Changes to an antibody Fv against a DUF2524 family protein

The target is a DUF2524 family protein from Bacillaceae: MDKDEQAHKEFLEEQLQWCKEQDCVLAEIEIKLHEMKKIAQYALNHELTAIEIEQFNAQLNELKVEVHFLEKQLHSVVH

The starting Fv, numbered sequentially along its heavy (H:) and light (L:) chains, is: VH: QVQLVQSGAEVKKPGSSVKVSCKASGGYSLTYRIHWVRQAPGQGLEYLGYIIPNQGYTNYNEKFKGRVTITADKSTSTAYMELSSLRSEDTAVYYCARSDRIGLYIQGFYWGQGTMVTVSS VL: DVVMTQSPLSLPVTLGQPASISCRSSQSFLEEFSDYNLYWFQQRPGQSPRRLIYKASERASGVPDRFSGSGSGTDFTLKISRVEAEDVGVYYCMQGFFPLYTFGQGTKLEIK

Predicted structure:
């Protein structure tokens, strides 16, 4: 494999790795957004106890923080 | 393969502090959590709190707020638990554990080997 | 705070006989999330805990099929269909849905 072919192969391998990393981040975001939706739908359809409200709010806040972190990873990955 | 390796056993005097380390290797979740759980001799498991290392987010069991501090160093993949104002009743094995979640359920849960902390005068 | 209550706390069993351990939570784990966040751990003498059951009823990898978990809402059960000598140890339930996990008190299984 000459130098130009090796350079092209290395470039494509780097792009593939970048795509795999983006895919992982996007999958985690999707799962977390889905869970936030489930909590919100449950809260709309039920009367929650004070304890349930406090705990669900804590879960929603943690999920929001995690999603925000993951969104930043999409913009910071460089090849 | 996920591995958790903790620092060695410690003997401490009452009133001092202890800092236990937990080096995590393996795993791929960007939002994994490191938990700290202790077990006094002959007793059950008692939860102290957790950190999300990549975010620095922590949450503590109310019983230990003010005495426990959980931190992480992302560059070394190491979490730390520091317990201050030690008393004899803090004598226990201290475990770290890693959870990898899918949504709201825990897909992976892995334990360190434990660190014996003995508090005696 | 979610309190997890196990019974019995001490469980002597004859080899080859079934065993059953109950875990009750102070709050319901809602089926709508499909992820029952009730977990069972086994701690053999002198060892770290290991996961037996997740999602209330799913066996972890390498766990024999004589172990089964069941339950929903507030009431959960771990069953061992035929107790073997290697099953000696302490069994813990844990809730992992709400922030700050909580453990049951533990059930010590012994061969009588």
């Amino acid at each position: 494999m000459d130098k130009d072919e090796q350079a092209h192969k290395e470039f494509l391998e780097e792009q593939l790795q970048w795509c795999k990393e983006q895919d992982c981040v996007l999958a985690e975001i999707e799962i977390k957004l889905h869970e936030m939706k489930k909590i919100a739908q449950y809260a709309l359809n039920h009367e929650l106890t004070a304890i349930e409200i406090e705990q669900f709010n804590a879960q929603l806040n943690e999920l929001k923080v995690e999603v925000h972190f993951l969104e930043k990873q999409l913009h910071s990955v460089v090849h | 393969q996920v591995q958790l390796v903790q620092s060695g056993a410690e003997v401490k005097k009452p009133g001092s502090s202890v800092k236990v380390s937990c080096k995590a290797s393996g795993g791929y979740s960007l939002t994994y959590r490191i938990h700290w759980v202790r077990q006094a001799p002959g007793q059950g498991l008692e939860y102290l709190g957790y950190i999300i290392p990549n975010q620095g987010y922590t949450n503590y069991n109310e019983k230990f707020k003010g005495r426990v501090t959980i931190t992480a160093d992302k560059s070394t993949s190491t979490a730390y638990m520091e317990l201050s104002s030690l008393r004899s009743e803090d004598t226990a094995v201290y475990y770290c554990a890693r959870s990898d979640r899918i949504g709201l359920y825990i897909q992976g849960f892995y334990w360190g080997q434990g660190t014996m902390v003995t508090v005696s005068s | 705070d979610v309190v997890m209550t196990q019974s019995p706390l001490s469980l002597p069993v004859t080899l080859g006989q079934p065993a059953s351990i109950s875990c009750r939570s102070s709050q319901s784990f809602l089926e709508e999330f499909s992820d029952y966040n009730l977990y069972w751990f086994q701690q053999r003498p002198g060892q770290s805990p290991r996961r037996l059951i997740y999602k209330a009823s799913e066996r972890a990898s390498g766990v024999p099929d004589r172990f089964s978990g069941s339950g929903s809402g507030t009431d959960f059960t771990l069953k061992i269909s035929r107790v073997e000598a290697e099953d000696v140890g302490v069994y813990y339930c844990m809730q992992g849905f709400f922030p700050l996990y909580t453990f049951g008190q533990g059930t010590k299984l012994e061969i009588k």

Every structure here, and every gain, loss or tie in binding, is computed rather than measured.

Mutant 1 changes L:phenylalanine 98 to tryptophan and L:proline 99 to valine, which strengthens predicted binding. In CDR-L3, the larger ring still rests on target Gln55 and Phe56. L:Val99 keeps proline's contacts with target Gln59 and Glu62, reaches Ala58 and adds a backbone hydrogen bond to Gln55, plausibly through the amide hydrogen that proline lacks. H:Tyr57 also gains a hydrogen bond to target Asn61. Neither change is tested alone, and both carry forward.

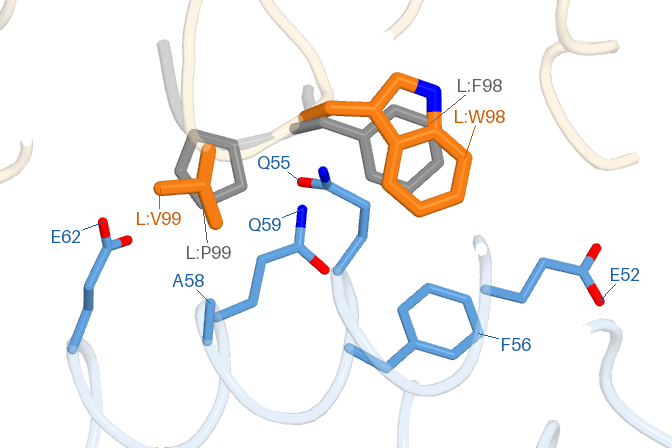
L:phenylalanine 98 to tryptophan and L:proline 99 to valine, with old side chains gray, new ones orange and target residues, including Gln55, Phe56 and Gln59, blue. Each close-up shows one of several predicted models, with close polar atoms joined by dashes; the text follows the consensus of the predictions, so the two can differ.

Applied to the best design so far, H:leucine 104 to tyrosine (mutant 2) is predicted to disfavor binding. This CDR-H3 residue trades packing and a backbone hydrogen bond at target Glu35 for contact with His34. Light-chain contacts with target Phe56 and Glu62 also disappear, suggesting that the ring shifts the pose. Leucine stays.

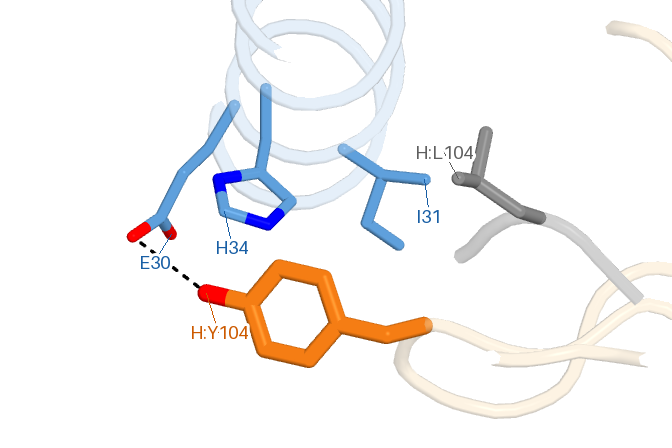
H:leucine 104 to tyrosine near target Glu30, Ile31 and His34, with the old binder overlaid on the new pose.

Mutant 3, L:tyrosine 101 to tryptophan, is judged equivalent in predicted binding to the best design so far. Neither ring makes lasting contact with the target from this CDR-L3 position, which probably explains the tie. The change is not kept.

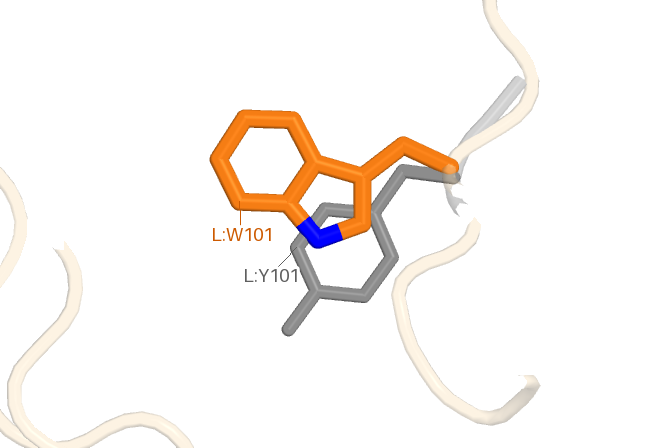
L:tyrosine 101 to tryptophan, with no target residue near enough to draw.

Mutant 4 combines H:threonine 31 to isoleucine, H:arginine 33 to tyrosine, H:glutamine 55 to glutamate and H:leucine 104 to tyrosine, and is expected to raise affinity. In CDR-H1, H:Ile31 gives up hydrogen bonds to target Glu28 and Lys32 but adds Phe69 to its packing against Glu66 and Leu70. H:Tyr33 replaces salt bridges to target Glu62 and Glu66 with a hydrogen bond to Glu66.

In CDR-H2, H:Glu55 stays against target Val65 and Phe69, and its new charge pairs with Lys72. H:Tyr104, unfavorable alone earlier, now lies across target Ile31, His34 and Glu35. Nonpolar packing and the new salt bridge may outweigh the lost polar contacts, though credit cannot be divided here. All four changes carry forward.

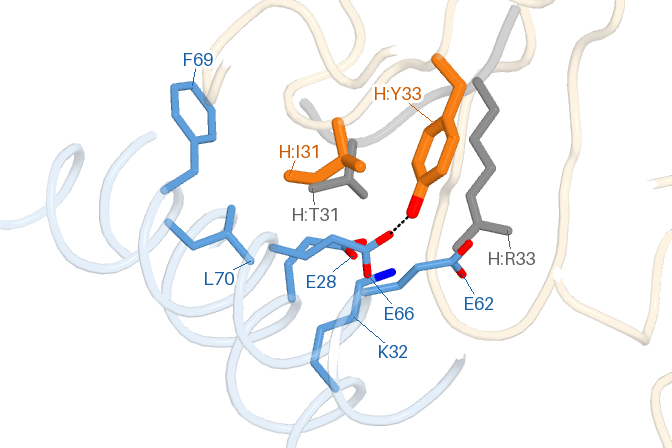
H:threonine 31 to isoleucine and H:arginine 33 to tyrosine among target Glu28, Lys32, Glu62, Glu66, Phe69 and Leu70.

In mutant 5, H:tyrosine 33 to histidine, H:arginine 101 to isoleucine, L:leucine 30 to isoleucine and L:tryptophan 98 to leucine make no appreciable difference to modelled binding. H:His33 preserves the hydrogen bond to target Glu66, L:Leu98 still meets target Gln55, and L:Ile30 in CDR-L1 adds target Glu52 to Tyr42 and Phe56. Removing H:Arg101 costs a salt bridge to target Glu66 but also takes a positive charge away from Lys32, so the effects may cancel. None is kept.

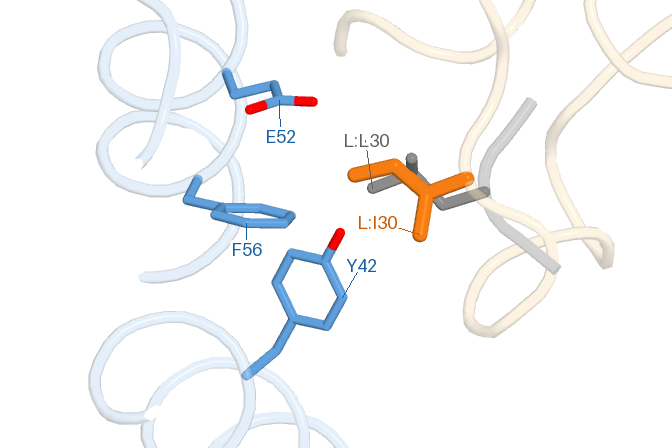
L:leucine 30 to isoleucine beside target Tyr42, Glu52 and Phe56.

After H:asparagine 54 to serine, L:leucine 30 to proline, L:tryptophan 98 to phenylalanine and L:tyrosine 101 to proline, mutant 6 is predicted to hold the target far more loosely than the best design so far. H:Ser54 and L:Phe98 retain their predecessors' partners, but L:Pro30 loses target Phe56. CDR-H3 also loses its hydrogen bond to target Glu28 and its packing on target Ile31. The prolines may distort their loops, although neither is isolated. The set is dropped.

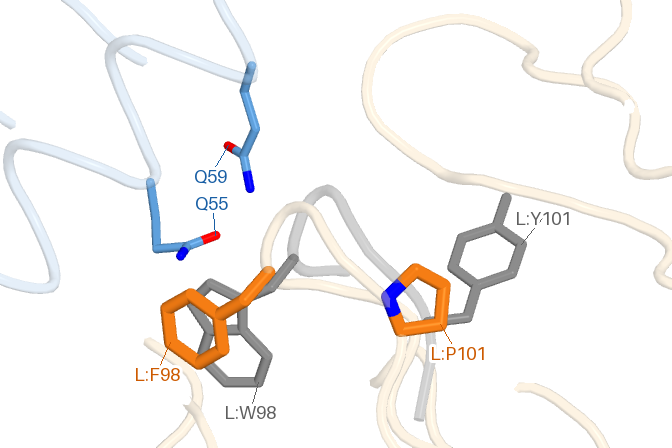
L:tryptophan 98 to phenylalanine and L:tyrosine 101 to proline, with target Gln55 and Gln59.

Mutant 7 changes H:isoleucine 31 to threonine, H:tyrosine 57 to phenylalanine, H:tyrosine 104 to asparagine and L:phenylalanine 97 to leucine, which greatly weakens predicted binding. H:Phe57 stays on target Val65, but H:Thr31 loses target Phe69 and H:Asn104 retains only target Glu35. Backbone hydrogen bonds to target Gln59, Gln55 and Glu28 vanish too. Losses across both chains probably add up, and nothing is kept.

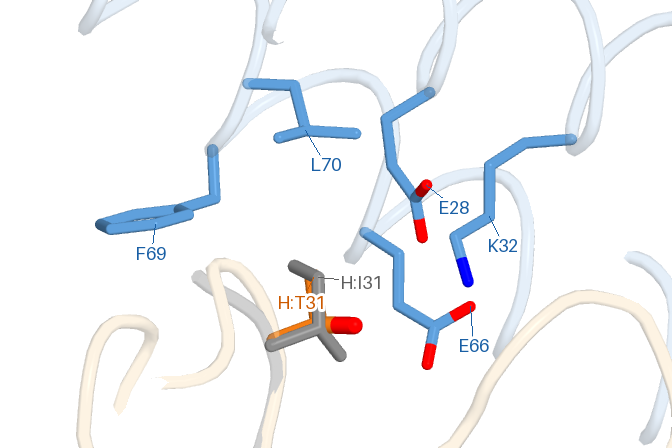
H:isoleucine 31 to threonine near target Glu66, Phe69 and Leu70.

Applied together in mutant 8, H:isoleucine 31 to serine, H:glutamate 55 to asparagine, H:tyrosine 104 to phenylalanine and L:tryptophan 98 to phenylalanine strongly disfavor computed binding. H:Ser31 exchanges its packing for hydrogen bonds to target Lys32 and Glu66, and neutral H:Asn55 loses the salt bridge to target Lys72. H:Phe104 moves to target Ile39, while L:Phe98 adds target Glu52. The new contacts apparently fail to repay the losses, and the set is discarded.

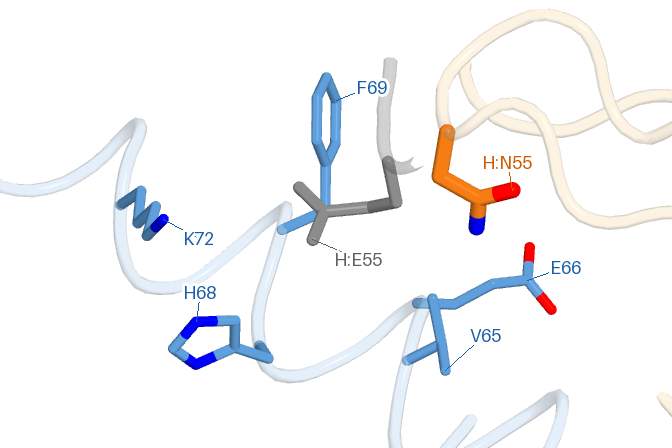
H:glutamate 55 to asparagine near target Val65, Phe69 and Lys72.

Mutant 9, H:asparagine 54 to leucine with H:glycine 103 to arginine, is judged worse in predicted binding than the best design so far. H:Leu54 touches target Phe69 as asparagine does. H:Arg103 reaches target Ile31 but forfeits glycine's backbone hydrogen bonds to Glu28 and Lys32, perhaps because a bulky side chain prevents the loop's close approach. Neither change is kept.

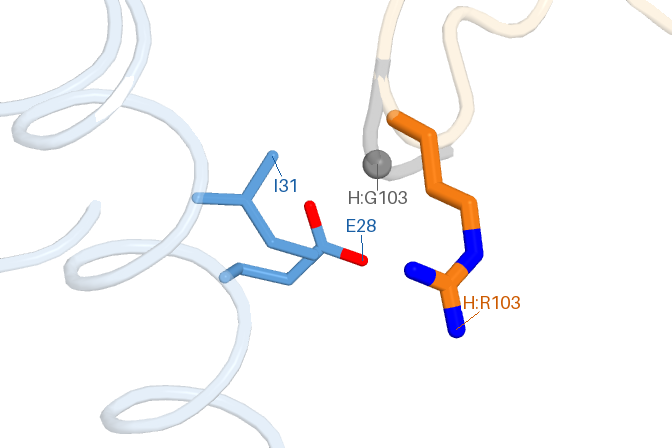
H:glycine 103 to arginine beside target Glu28 and Ile31.

Mutant 10 pairs H:leucine 30 to glycine with H:glutamate 55 to aspartate and is expected to lower affinity. Glycine has no side chain to cover target Val25 and Leu70. Aspartate keeps the charge but seems too short, holding target Val65 while losing Phe69 and Lys72. Either loss could be responsible, and both changes are dropped.

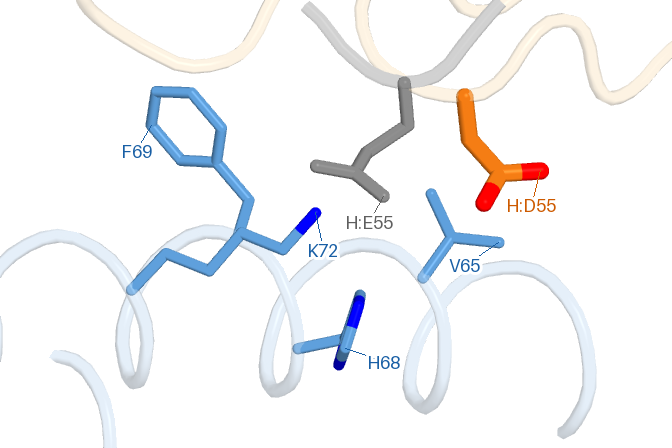
H:glutamate 55 to aspartate near target Val65, His68, Phe69 and Lys72.

In mutant 11, H:isoleucine 31 to serine alone makes modelled binding worse. A hydrogen bond to target Glu66 replaces packing on Glu66, Phe69 and Leu70, and H:Tyr104 leaves target His34 and Glu35. New polar contacts elsewhere do not compensate, suggesting that this largely nonpolar patch prefers a hydrophobic partner. Isoleucine stays.

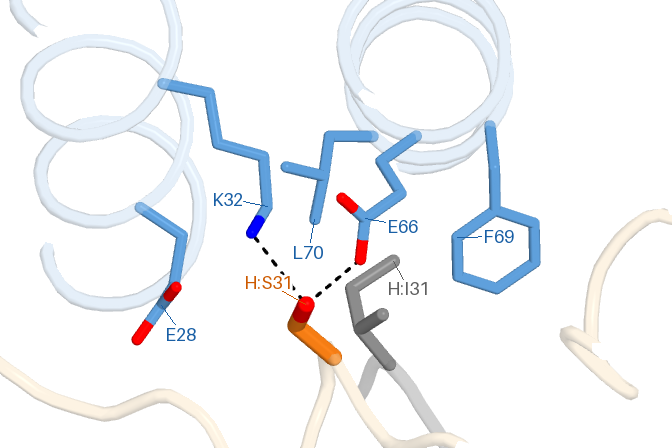
H:isoleucine 31 to serine near target Glu66, Phe69 and Leu70.

After H:isoleucine 102 to serine, mutant 12 is predicted to hold the target more tightly than the best design so far. Either residue only grazes target Glu28 from CDR-H3, and the sole gain is H:Tyr33 settling against target Glu62. The contacts do not clearly explain the improvement. Serine carries forward.

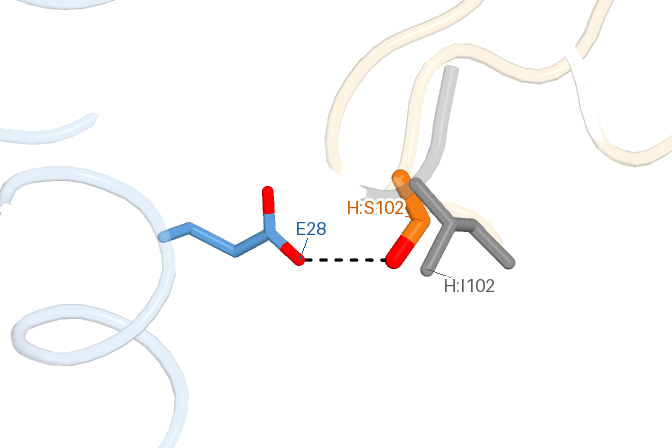
H:isoleucine 102 to serine beside target Glu28.

Mutant 13 changes H:glutamate 55 to tryptophan, which sharply weakens predicted binding. Glutamate lies against target Val65 and Phe69, hydrogen-bonds to His68 and pairs with Lys72. The mutant cannot be placed reliably on the target, so blaming lost charge or excess bulk remains an inference. Glutamate stays.

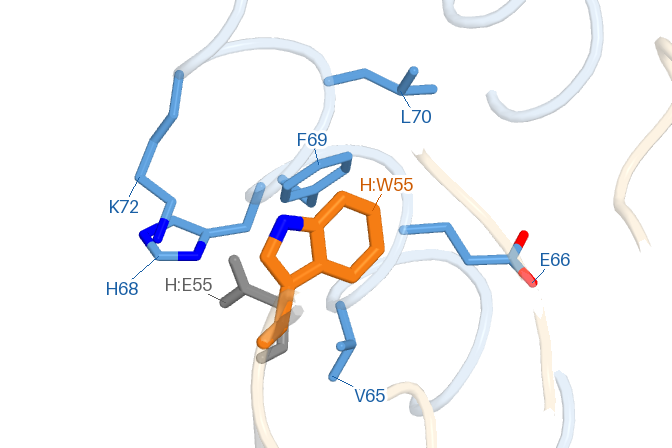
H:glutamate 55 to tryptophan, overlaid on the earlier design's pose near target Val65, His68, Phe69 and Lys72.

Applied to the best design so far, H:tyrosine 57 to alanine and L:phenylalanine 33 to aspartate (mutant 14) heavily disfavor computed binding. Beforehand, H:Tyr57 covers target Val65, and L:Phe33 in CDR-L1 sits among target Lys38, Ile39, Tyr42 and Phe56. No dependable arrangement emerges for the mutant. Removing both rings and bringing a charge to a mostly hydrophobic surface are plausible causes. Neither change is kept.

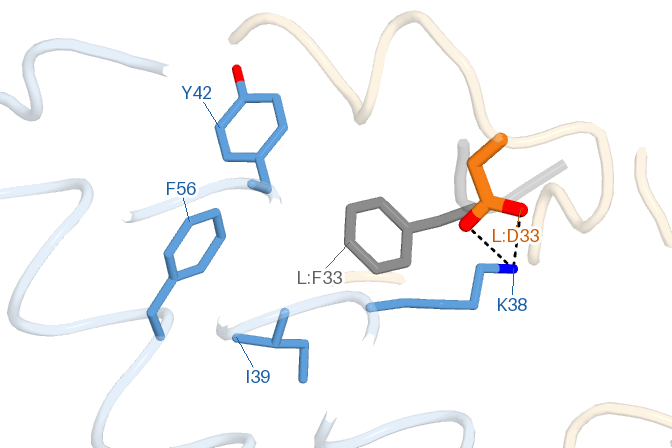
L:phenylalanine 33 to aspartate, with target Lys38, Ile39, Tyr42 and Phe56.

Mutant 15, H:tyrosine 104 to leucine, is judged about equal in predicted binding to the best design so far. Leucine only brushes target Glu35 and Leu63, whereas tyrosine spans Ile31, His34 and Glu35. Those ring contacts therefore seem to add little in this setting. Tyrosine is retained.

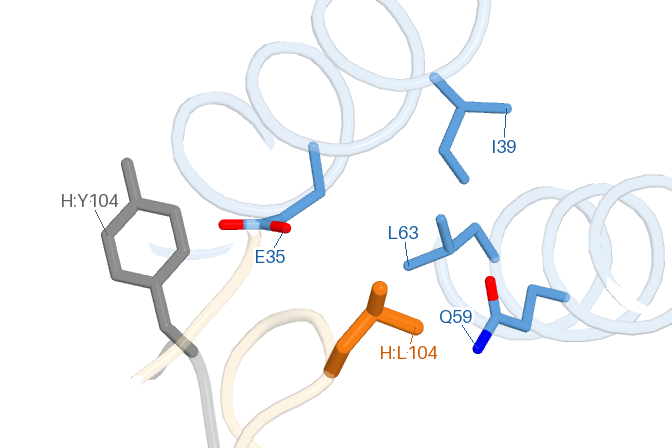
H:tyrosine 104 to leucine near target Glu35, Ile39, Gln59 and Leu63, with the old binder overlaid on the new pose.

Mutant 16, L:phenylalanine 33 to isoleucine, is expected to leave affinity about intact. Isoleucine loses target Ile39 but keeps Lys38, Tyr42 and Phe56, and takes over a backbone hydrogen bond to Lys38 from L:Glu32. A hydrophobic side chain without a ring appears sufficient. The change is not kept.

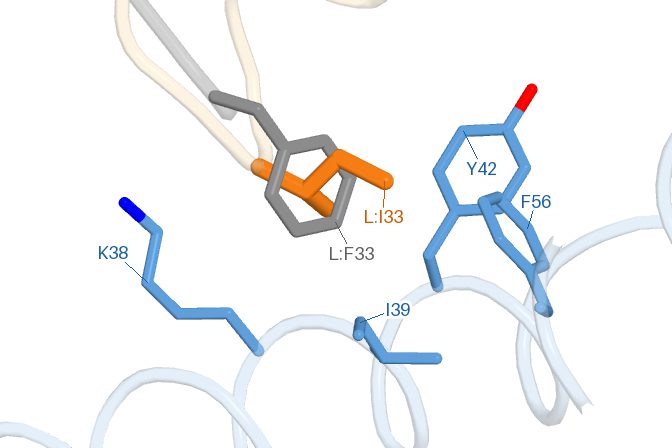
L:phenylalanine 33 to isoleucine among target Lys38, Ile39, Tyr42 and Phe56.

The best design overall is mutant 12, carrying H:Ile31, H:Tyr33, H:Glu55, H:Ser102, H:Tyr104, L:Trp98 and L:Val99. Its predicted binding is far better than the starting design's, and its interface is modelled with moderate confidence.

Its sequence is: VH: QVQLVQSGAEVKKPGSSVKVSCKASGGYSLIYYIHWVRQAPGQGLEYLGYIIPNEGYTNYNEKFKGRVTITADKSTSTAYMELSSLRSEDTAVYYCARSDRSGYYIQGFYWGQGTMVTVSS VL: DVVMTQSPLSLPVTLGQPASISCRSSQSFLEEFSDYNLYWFQQRPGQSPRRLIYKASERASGVPDRFSGSGSGTDFTLKISRVEAEDVGVYYCMQGFWVLYTFGQGTKLEIK

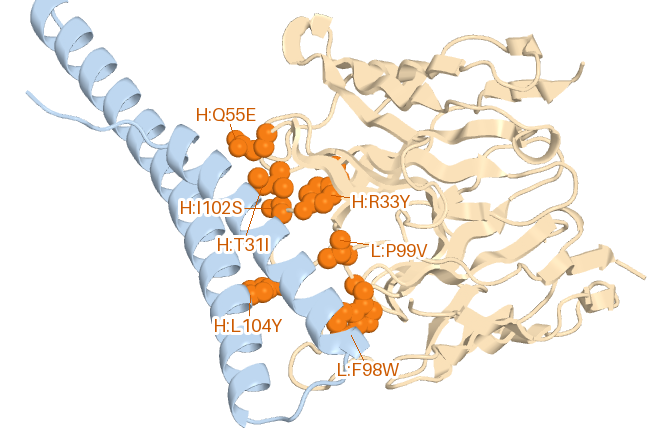
The whole final complex, with the target pale blue, the binder pale orange and side chains that differ from the start as orange spheres.

The predictions favor hydrophobic cover on two helical patches of the target. Around target Val65, Phe69 and Leu70, this comes from H:Leu30, H:Ile31, H:Ile52 and H:Tyr57, with the clearest evidence for isoleucine over serine at H:31. At that patch's edge, H:Glu55 has the length and charge to reach target Lys72. Around target Tyr42 and Phe56, sizeable nonpolar residues suit L:30 and L:33, and isoleucine appears acceptable at either.

The favored designs also offer target Glu62 and Glu66 a hydrogen-bonding side chain at H:33, and make backbone hydrogen bonds from H:Gly103, L:Phe97 and L:Val99 to target Glu28, Gln59 and Gln55, respectively. Serine is preferred to isoleucine at H:102 for unclear reasons, while the choice between leucine and tyrosine at H:104 depends on the surrounding sequence.

The predictions argue directly against serine at H:31 and tryptophan at H:55. From combined changes only, they also discourage shortening H:Glu55, stripping H:Leu30 or H:Tyr57, enlarging H:Gly103, placing aspartate at L:33, and introducing proline at L:30 or L:101.